The target was an MmcQ/YjbR family DNA-binding protein from Bacillales.

Target sequence: MEDILKEYCKSLLGATYDFQVDWNADRFHVGGKIFAMLSSNQNSQKYITLKCDPVESEELQEVYKGSIIPGYHMNKTHWITVYYESDLSVEFIQKLIGCSYELIFGKLTKRMQNNIRKMGEL

Starting minibinder sequence: QSFQQALAIAQNLSDDEEEEILDQFSDEDLTAMHREHKRQVAELRAQGQVVSDEQAEEVFDKLQKLFVAQFRIRKAAQ

This is the structural model for those sequences.
Amino acid sequence: MEDILKEYCKSLLGATYDFQVDWNADRFHVGGKIFAMLSSNQNSQKYITLKCDPVESEELQEVYKGSIIPGYHMNKTHWITVYYESDLSVEFIQKLIGCSYELIFGKLTKRMQNNIRKMGEL
Amino acid sequence: QSFQQALAIAQNLSDDEEEEILDQFSDEDLTAMHREHKRQVAELRAQGQVVSDEQAEEVFDKLQKLFVAQFRIRKAAQ
């Protein structure tokens, strides 16, 4: 599942990837801002951390207790951590990644948004 | 003095205000926060403490609030 999620993050328009040693995380950016981070806890349980609408975040955490929690190393109202080695489908997690991307993209300057949109023109 | 001022600011910020400030952090600002977190967790372990994932996250949460407050103080001084 990890490779599928990383490839999906890379497929989003204008997405860039790095690994940061001090974060111990794979990081995905749009317009220089992080929209996804993948890492593991001390028990080698794998997770992805994503931006999320605050109302949806609370609902997801209630419905998926233990699998979706407040975002590690981020604002706990605006970010979630998803333990994807669970009953959650790939498609559901990919939807969450897309939502994170759109939230981050929407906060970029109009100039940056336009530059990224140009990347998608044929 | 600056630490006490930063702590007071951190205690009064809403989560939305905190996120707005975090959105302004450069990658260097964010990485400095992670580096300091690693240093503090390592220090606790050197003192003989067992540091769980939950305890490590509590350390990070306190650091994040302080970094956010210090950022706001620096910006207000400009």

All structures and binding outcomes described here were computed, and none was measured by experiment.

After D15Y and F60K, the binder was predicted to bind more loosely than the parent (the best design so far, here the starting one), which was retained. Tyr15 packed against the target's Lys76 and Thr77 but lacked the hydrogen bond that Asp15 had made to Thr77. Lys60 lay against target His73, as Phe60 had. The lost hydrogen bond and the lost aromatic ring may each have contributed.

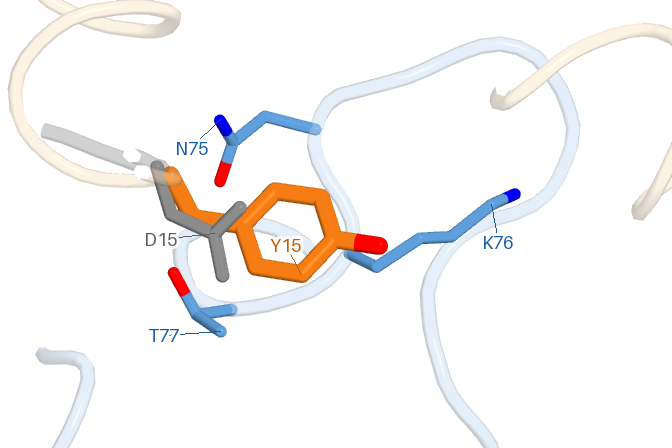
D15Y beside target Asn75, Lys76 and Thr77, with the old side chain gray, the new one orange and target residues blue. Only one of the repeated predictions is pictured each time, with dashes for its possible hydrogen bonds; some don't hold up in repeat predictions, and the text doesn't count them.

As a result of E20D, H34F and E57R, predicted affinity decreased. Asp20 gained a salt bridge to target Lys107, and Phe34 added packing against target Asp22. Glu57, however, had hydrogen-bonded to the target's His73 and paired with its Lys76. Arg57 bonded instead to the backbone of Pro70, Gly71 and Met74 in the same loop. Placing a positive charge beside that lysine plausibly outweighed the gains.

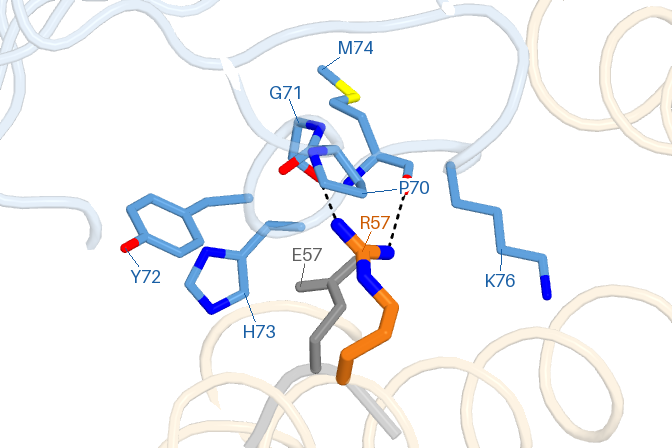
E57R near target Pro70 to Met74 and Lys76, with the old binder laid onto the new pose.

E20N, E57N and F60V gave a binder predicted to be far poorer than the parent. Asn20 hydrogen-bonded to target Lys107, and Val60 still touched target His73. The shorter, neutral Asn57 only rested against target Lys76, without glutamate's salt bridge or its bonds to His73. Shortening two side chains on the binder's fourth helix probably weakened its hold on this loop.

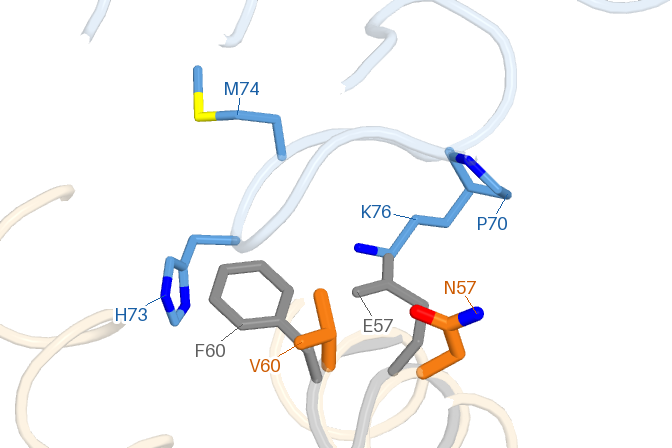
E57N and F60V near target His73, Met74 and Lys76, with the old binder laid onto the new pose.

Once L30I and E57K were made, the binder was expected to grip the target far more loosely than the parent did. Leu30 had packed against target Trp23, whereas Ile30 made no lasting contact, and the binder's Thr31 also lost its hydrogen bond to that tryptophan. Lys57 turned toward target Pro70, Gly71 and Tyr72, giving up His73 and Lys76. Two separate patches were thus disturbed, and either could have accounted for the decline.

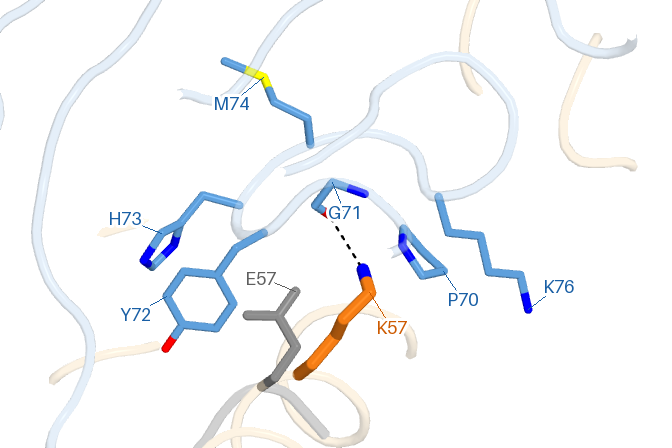
E57K beside target Pro70 to Met74 and Lys76.

Predicted binding after E19D and H34K was weaker. Asp19 kept the contacts of Glu19, including a salt bridge to target Lys51, and added another to Lys107. Lys34 gained a hydrogen bond to target His73. Nearby, however, the binder's Thr31 let go of target Asp22 and Trp23, a loss that may have mattered more than the new polar contacts.

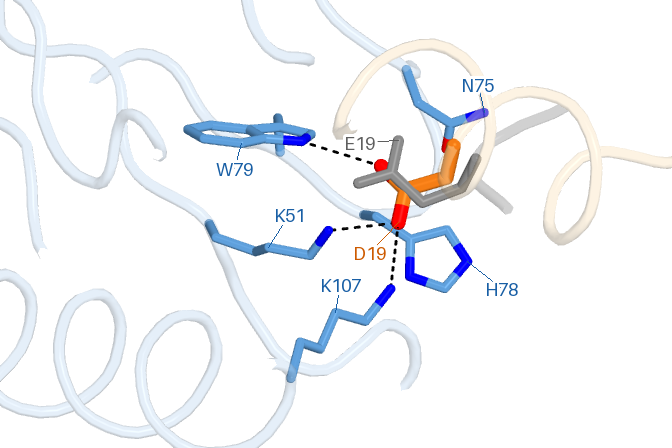
E19D among target Lys51, Asn75, His78, Trp79 and Lys107.

After T31F and R45K, the modelled binder bound more loosely. Thr31, on the third helix, had packed against target Asp22 and hydrogen-bonded to Trp23. The bulky Phe31, with no hydroxyl to offer, lay against target Gln20 instead. Arg45 had only grazed target Gln42, so its replacement seemed the less likely cause.

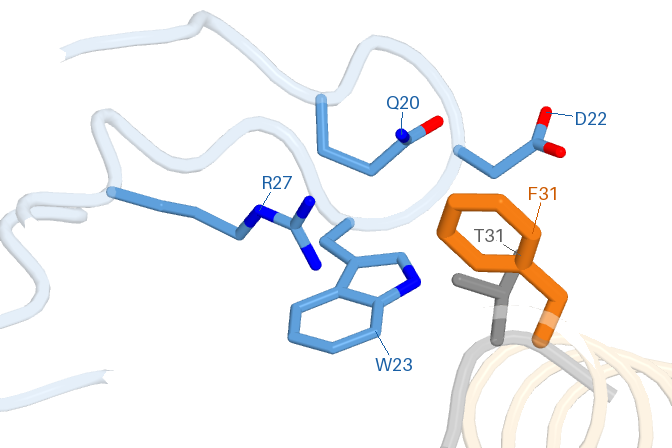
T31F near target Gln20, Asp22, Trp23 and Arg27.

With F25A, H37Y and S52R, predicted affinity held, and the parent was kept. All three positions had been at the margin of the interface. Ala25 lost a faint contact with target Lys33, and Arg52, like the serine, only brushed target Gln42. Tyr37 packed against target His73 while the binder's His34 stopped doing so, which suggested an even exchange.

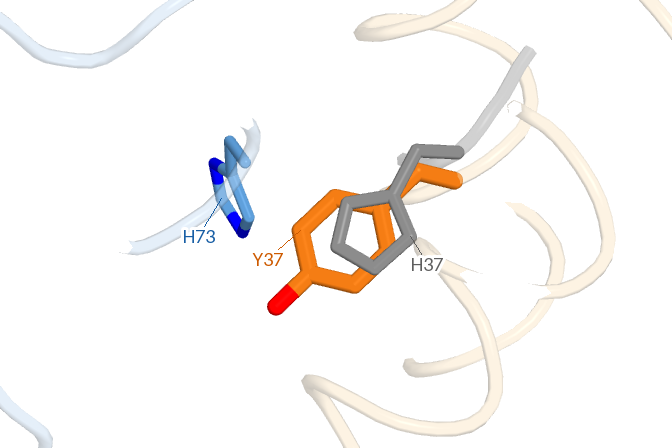
H37Y beside target His73.

D15S and E19Q gave a binder predicted to be better than the parent, and this variant became the new parent. Both replacements lay on the second helix. Ser15 kept its backbone bond to target Asn75, and its small hydroxyl side chain hydrogen-bonded to both Asn75 and Thr77. Gln19 gave up the salt bridge to target Lys51 but still packed against Asn75 and His78 and bonded to Trp79. Neutral polar groups may suit this patch because they form hydrogen bonds without the cost of stripping water from a charge, although neither replacement was tested alone.

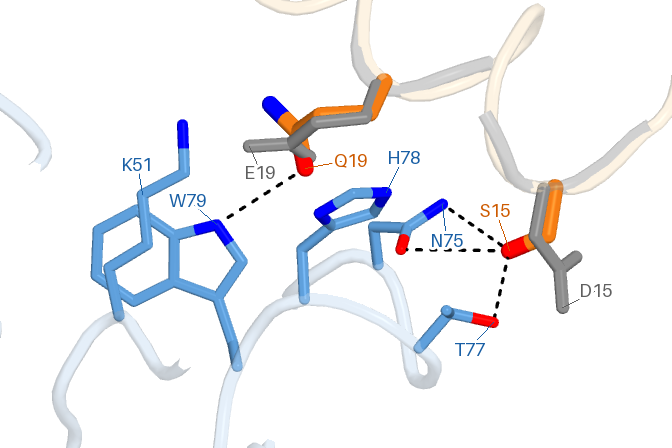
E19Q and D15S beside target Lys51, Asn75, Thr77, His78 and Trp79.

Once E18I and H37Y were made, the predicted grip was looser than the parent's. Glu18 had hydrogen-bonded to target Asn75, which the nonpolar Ile18 scarcely reached. Tyr37 again packed against target His73. Because H37Y had appeared earlier in a variant with no net change, the lost bond at position 18 was the likelier explanation.

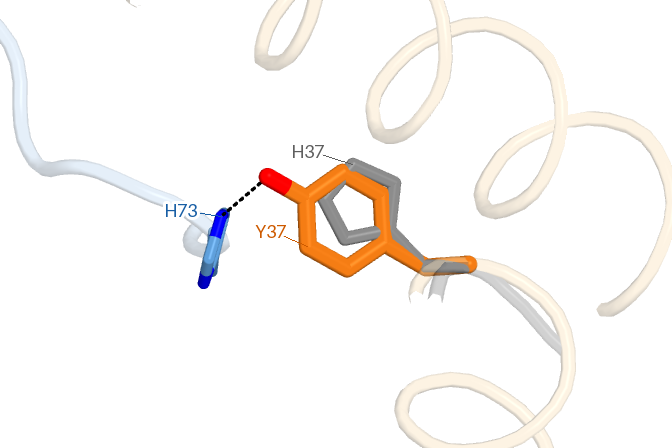
H37Y next to target His73.

Binding after D61R and Q64D was predicted to be far weaker, and no reliable pose emerged. In the parent, Asp61 had formed a salt bridge with target Lys76, and Gln64 had sat at the edge of target His73, Met74 and Asn75. Arginine could have turned the attraction to Lys76 into repulsion, but the new contacts could not be assessed.

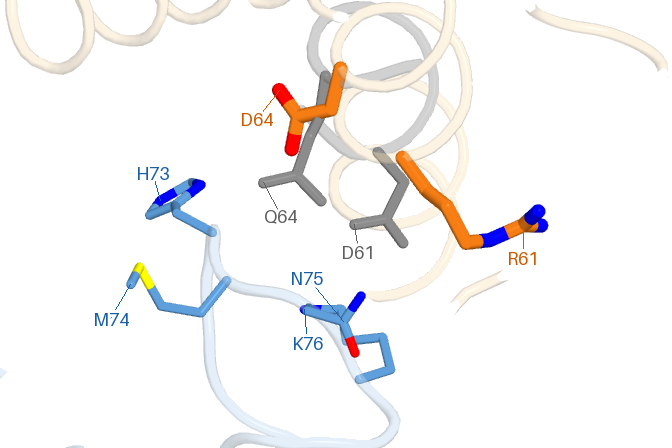
Q64D and D61R near target His73, Met74, Asn75 and Lys76.

After Q19E, F25K and Q64D, the binder was expected to bind far more loosely. Glu19 restored the salt bridge to target Lys51, while Lys25 and Asp64 made little or no contact. Elsewhere, the binder's Leu30 lost its packing on target Trp23, and Thr31 lost its hydrogen bond to that residue. Recovering the ion pair evidently did not offset the other changes.

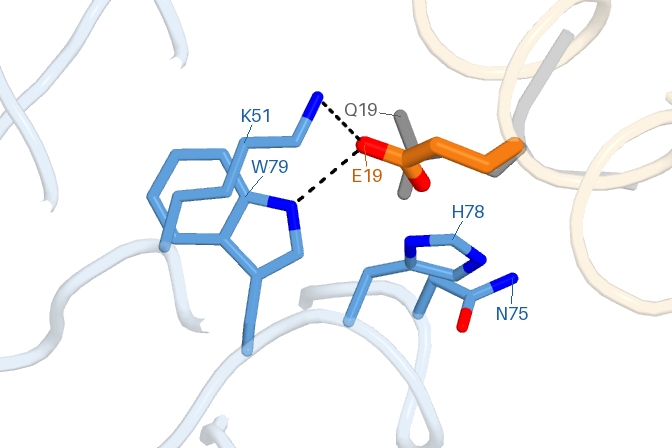
Q19E beside target Lys51, Asn75, His78 and Trp79.

As a result of Q19I, H37Y and E57I, predicted affinity fell sharply. Ile19 still packed against target Asn75 and His78 but could not hydrogen-bond to Trp79, and the binder's Ser15 lost its bonds to Asn75 and Thr77. Tyr37 lay against target His73. Ile57 packed against target Ile69, Pro70, Tyr72 and Lys76, without any of glutamate's polar links. Hydrophobic contact appeared to be a poor substitute for these hydrogen bonds and the salt bridge.

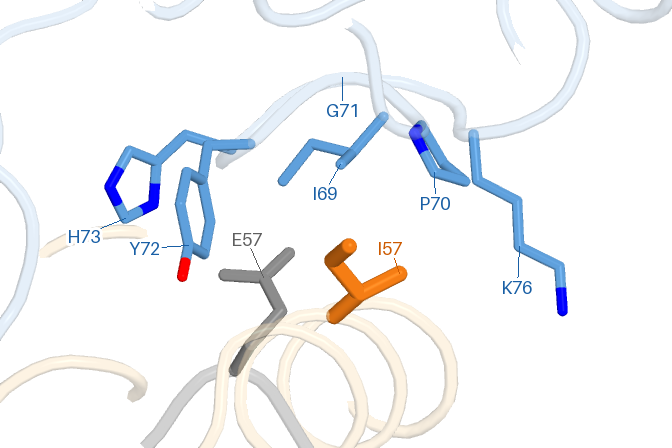
E57I among target Ile69 to His73 and Lys76.

D16T, F25Q and D27W yielded a binder predicted to be far poorer than the parent, with no dependable placement on the target. Asp16 had hydrogen-bonded to target His78, and Asp27 had paired with target Arg27, whereas Phe25 had contributed little. Removing both carboxylates, one in favor of a large indole, was a plausible cause.

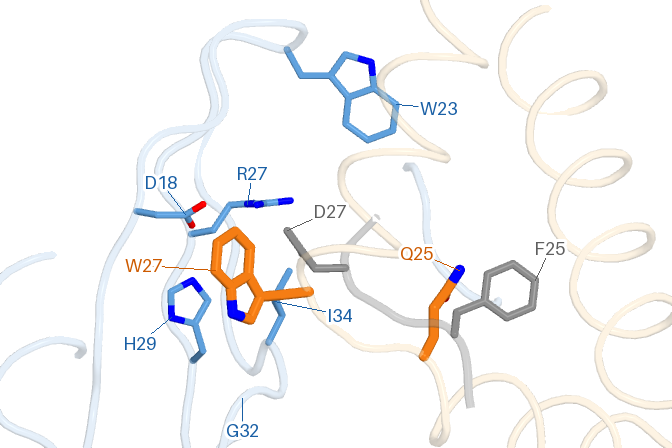
D27W and F25Q near target Asp18, Trp23, Arg27 and His29.

Once D16N, R45K and D61S were made, the modelled binder gripped about as tightly as the parent, which stayed in place. Asn16, close to aspartate in shape, preserved the hydrogen bond to target His78. Lys45 lost the bond to target Gln42 that arginine made in this parent, and Ser61 lost the salt bridge to target Lys76. Neither link appeared essential, perhaps because both were exposed to water.

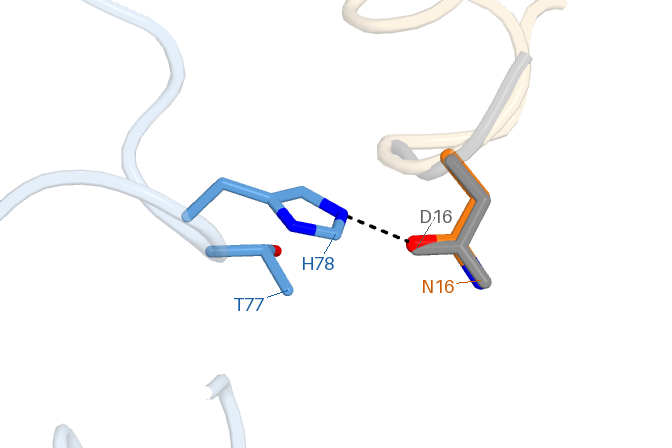
D16N beside target Thr77 and His78.

Predicted binding after S15V, F25V and F60M was far weaker. Val15 kept the backbone bond to target Asn75 and packed against Thr77, but lacked serine's side-chain hydrogen bonds to them. Val25 made no stable contact, and Met60 took the place of the aromatic ring against target His73. As in the first variant, positions 15 and 60 changed together, so their effects could not be separated.

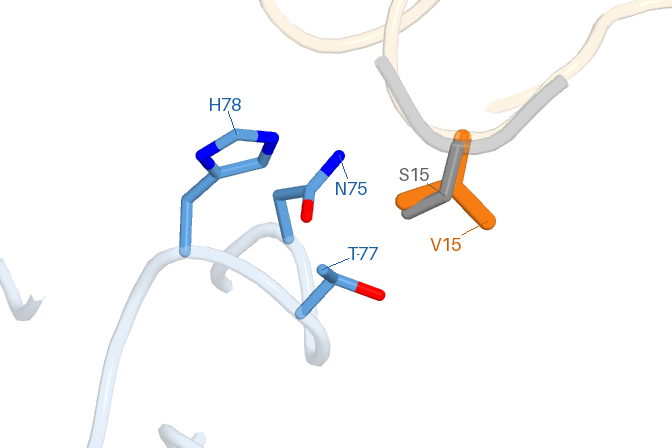
S15V beside target Asn75, Thr77 and His78.

After M33I, A56S and A69G, the binder was predicted to bind more tightly, and this variant was carried forward as the parent. Position 33 lay on the third helix and the others on the fourth, and none held a steady contact with the target before or after. The binder's His34 gained packing against target Asp22, while Asp53 and Glu57 lost some against target Asn41 and Lys76, respectively. These shifts did not explain the improvement, which may have arisen within the binder's fold.

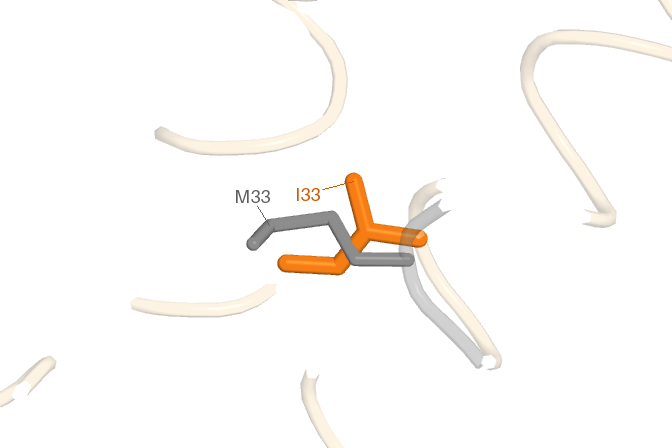
M33I, with no target residue close enough to be drawn.

With Q19E and L30W, computed affinity decreased. Glu19 again paired with target Lys51. Trp30 kept leucine's contact with target Trp23 and extended to Met74, but the binder's Thr31 no longer packed against Trp23. The larger ring may have crowded its neighbor, or the restored charge at position 19 may have been unfavorable.

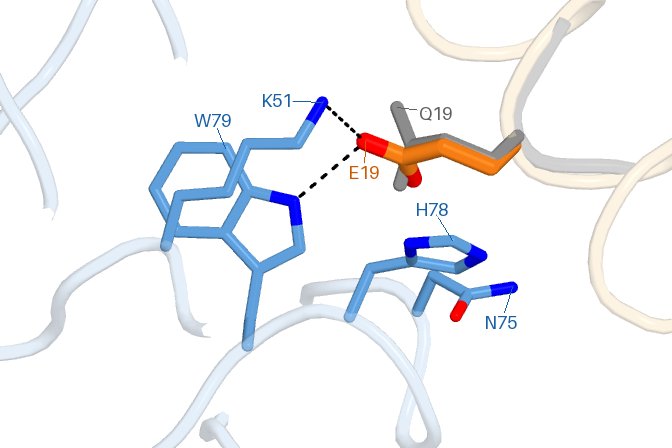
Q19E near target Lys51, Asn75, His78 and Trp79.

D16Y, E18T and S52H produced a binder predicted to be far poorer than the parent, and its pose was too uncertain to interpret. Asp16 and Glu18 had hydrogen-bonded to target His78 and Asn75, respectively, while Ser52 had been peripheral. A bulky tyrosine and a short threonine may have been unable to maintain those bonds.

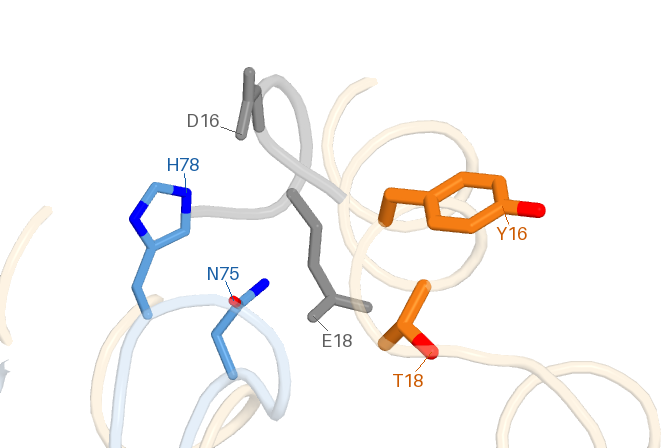
D16Y and E18T near target Asn75 and His78, with the variant laid onto the earlier design's pose.

Once K38N and D53N were made, the binder was expected to grip about as tightly as the parent, and the replacements were not adopted. Asn38 traded lysine's salt bridge with target Asp22 for a hydrogen bond to that residue's backbone. Asn53 kept aspartate's bond to the backbone of target Gln42 and exchanged the bond to its side chain for one to Asn43. Substitute hydrogen bonds apparently sufficed at both sites.

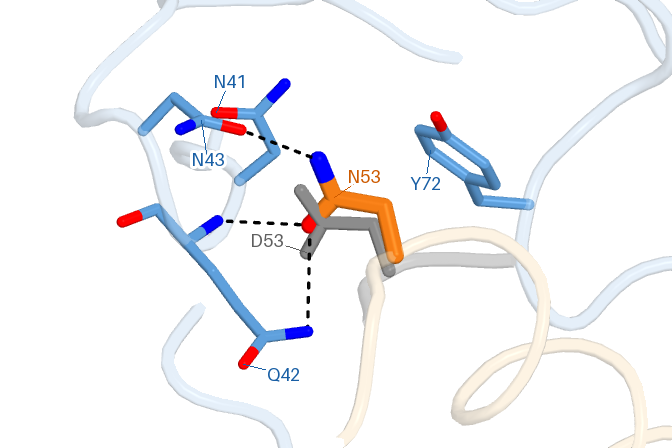
D53N among target Asn41, Gln42, Asn43 and Tyr72.

The best design overall carried D15S, E19Q, M33I, A56S and A69G. It was predicted to bind better than the starting design, with a confidently modelled interface.

Final sequence: QSFQQALAIAQNLSSDEEQEILDQFSDEDLTAIHREHKRQVAELRAQGQVVSDEQSEEVFDKLQKLFVGQFRIRKAAQ

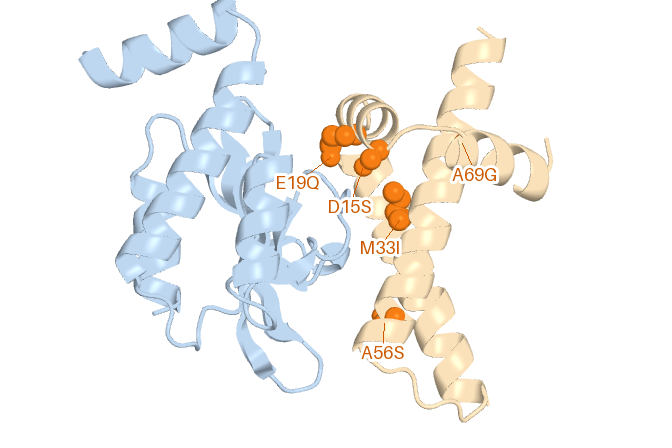
The final complex, with the target pale blue, the binder pale orange and side chains that differ from the start shown as orange spheres.

Because every variant combined replacements, preferences at single positions remained inferences. Against the target's Asn75 to Trp79, the predictions favored polar, hydrogen-bonding side chains on the binder: serine at 15, aspartate or asparagine at 16, glutamate at 18 and glutamine at 19. Around target Asp22 and Trp23, they favored Leu30, Thr31 and His34, flanked by Arg35 pairing with Asp22 and Asp27 pairing with target Arg27. At target His73 and Lys76, they favored Glu57 and the aromatic Phe60, and every variant that replaced either fared worse.

The predictions tolerated neutral polar residues at binder positions 38, 53 and 61, and favored Ile33, Ser56 and Gly69 as a set away from the contact surface. They argued against positive charge at 57 or 61, aspartate at 64, bulky aromatics at 16, 27, 30 or 31, and hydrophobic side chains in place of the hydrogen-bonding residues at 15, 18, 19 and 57.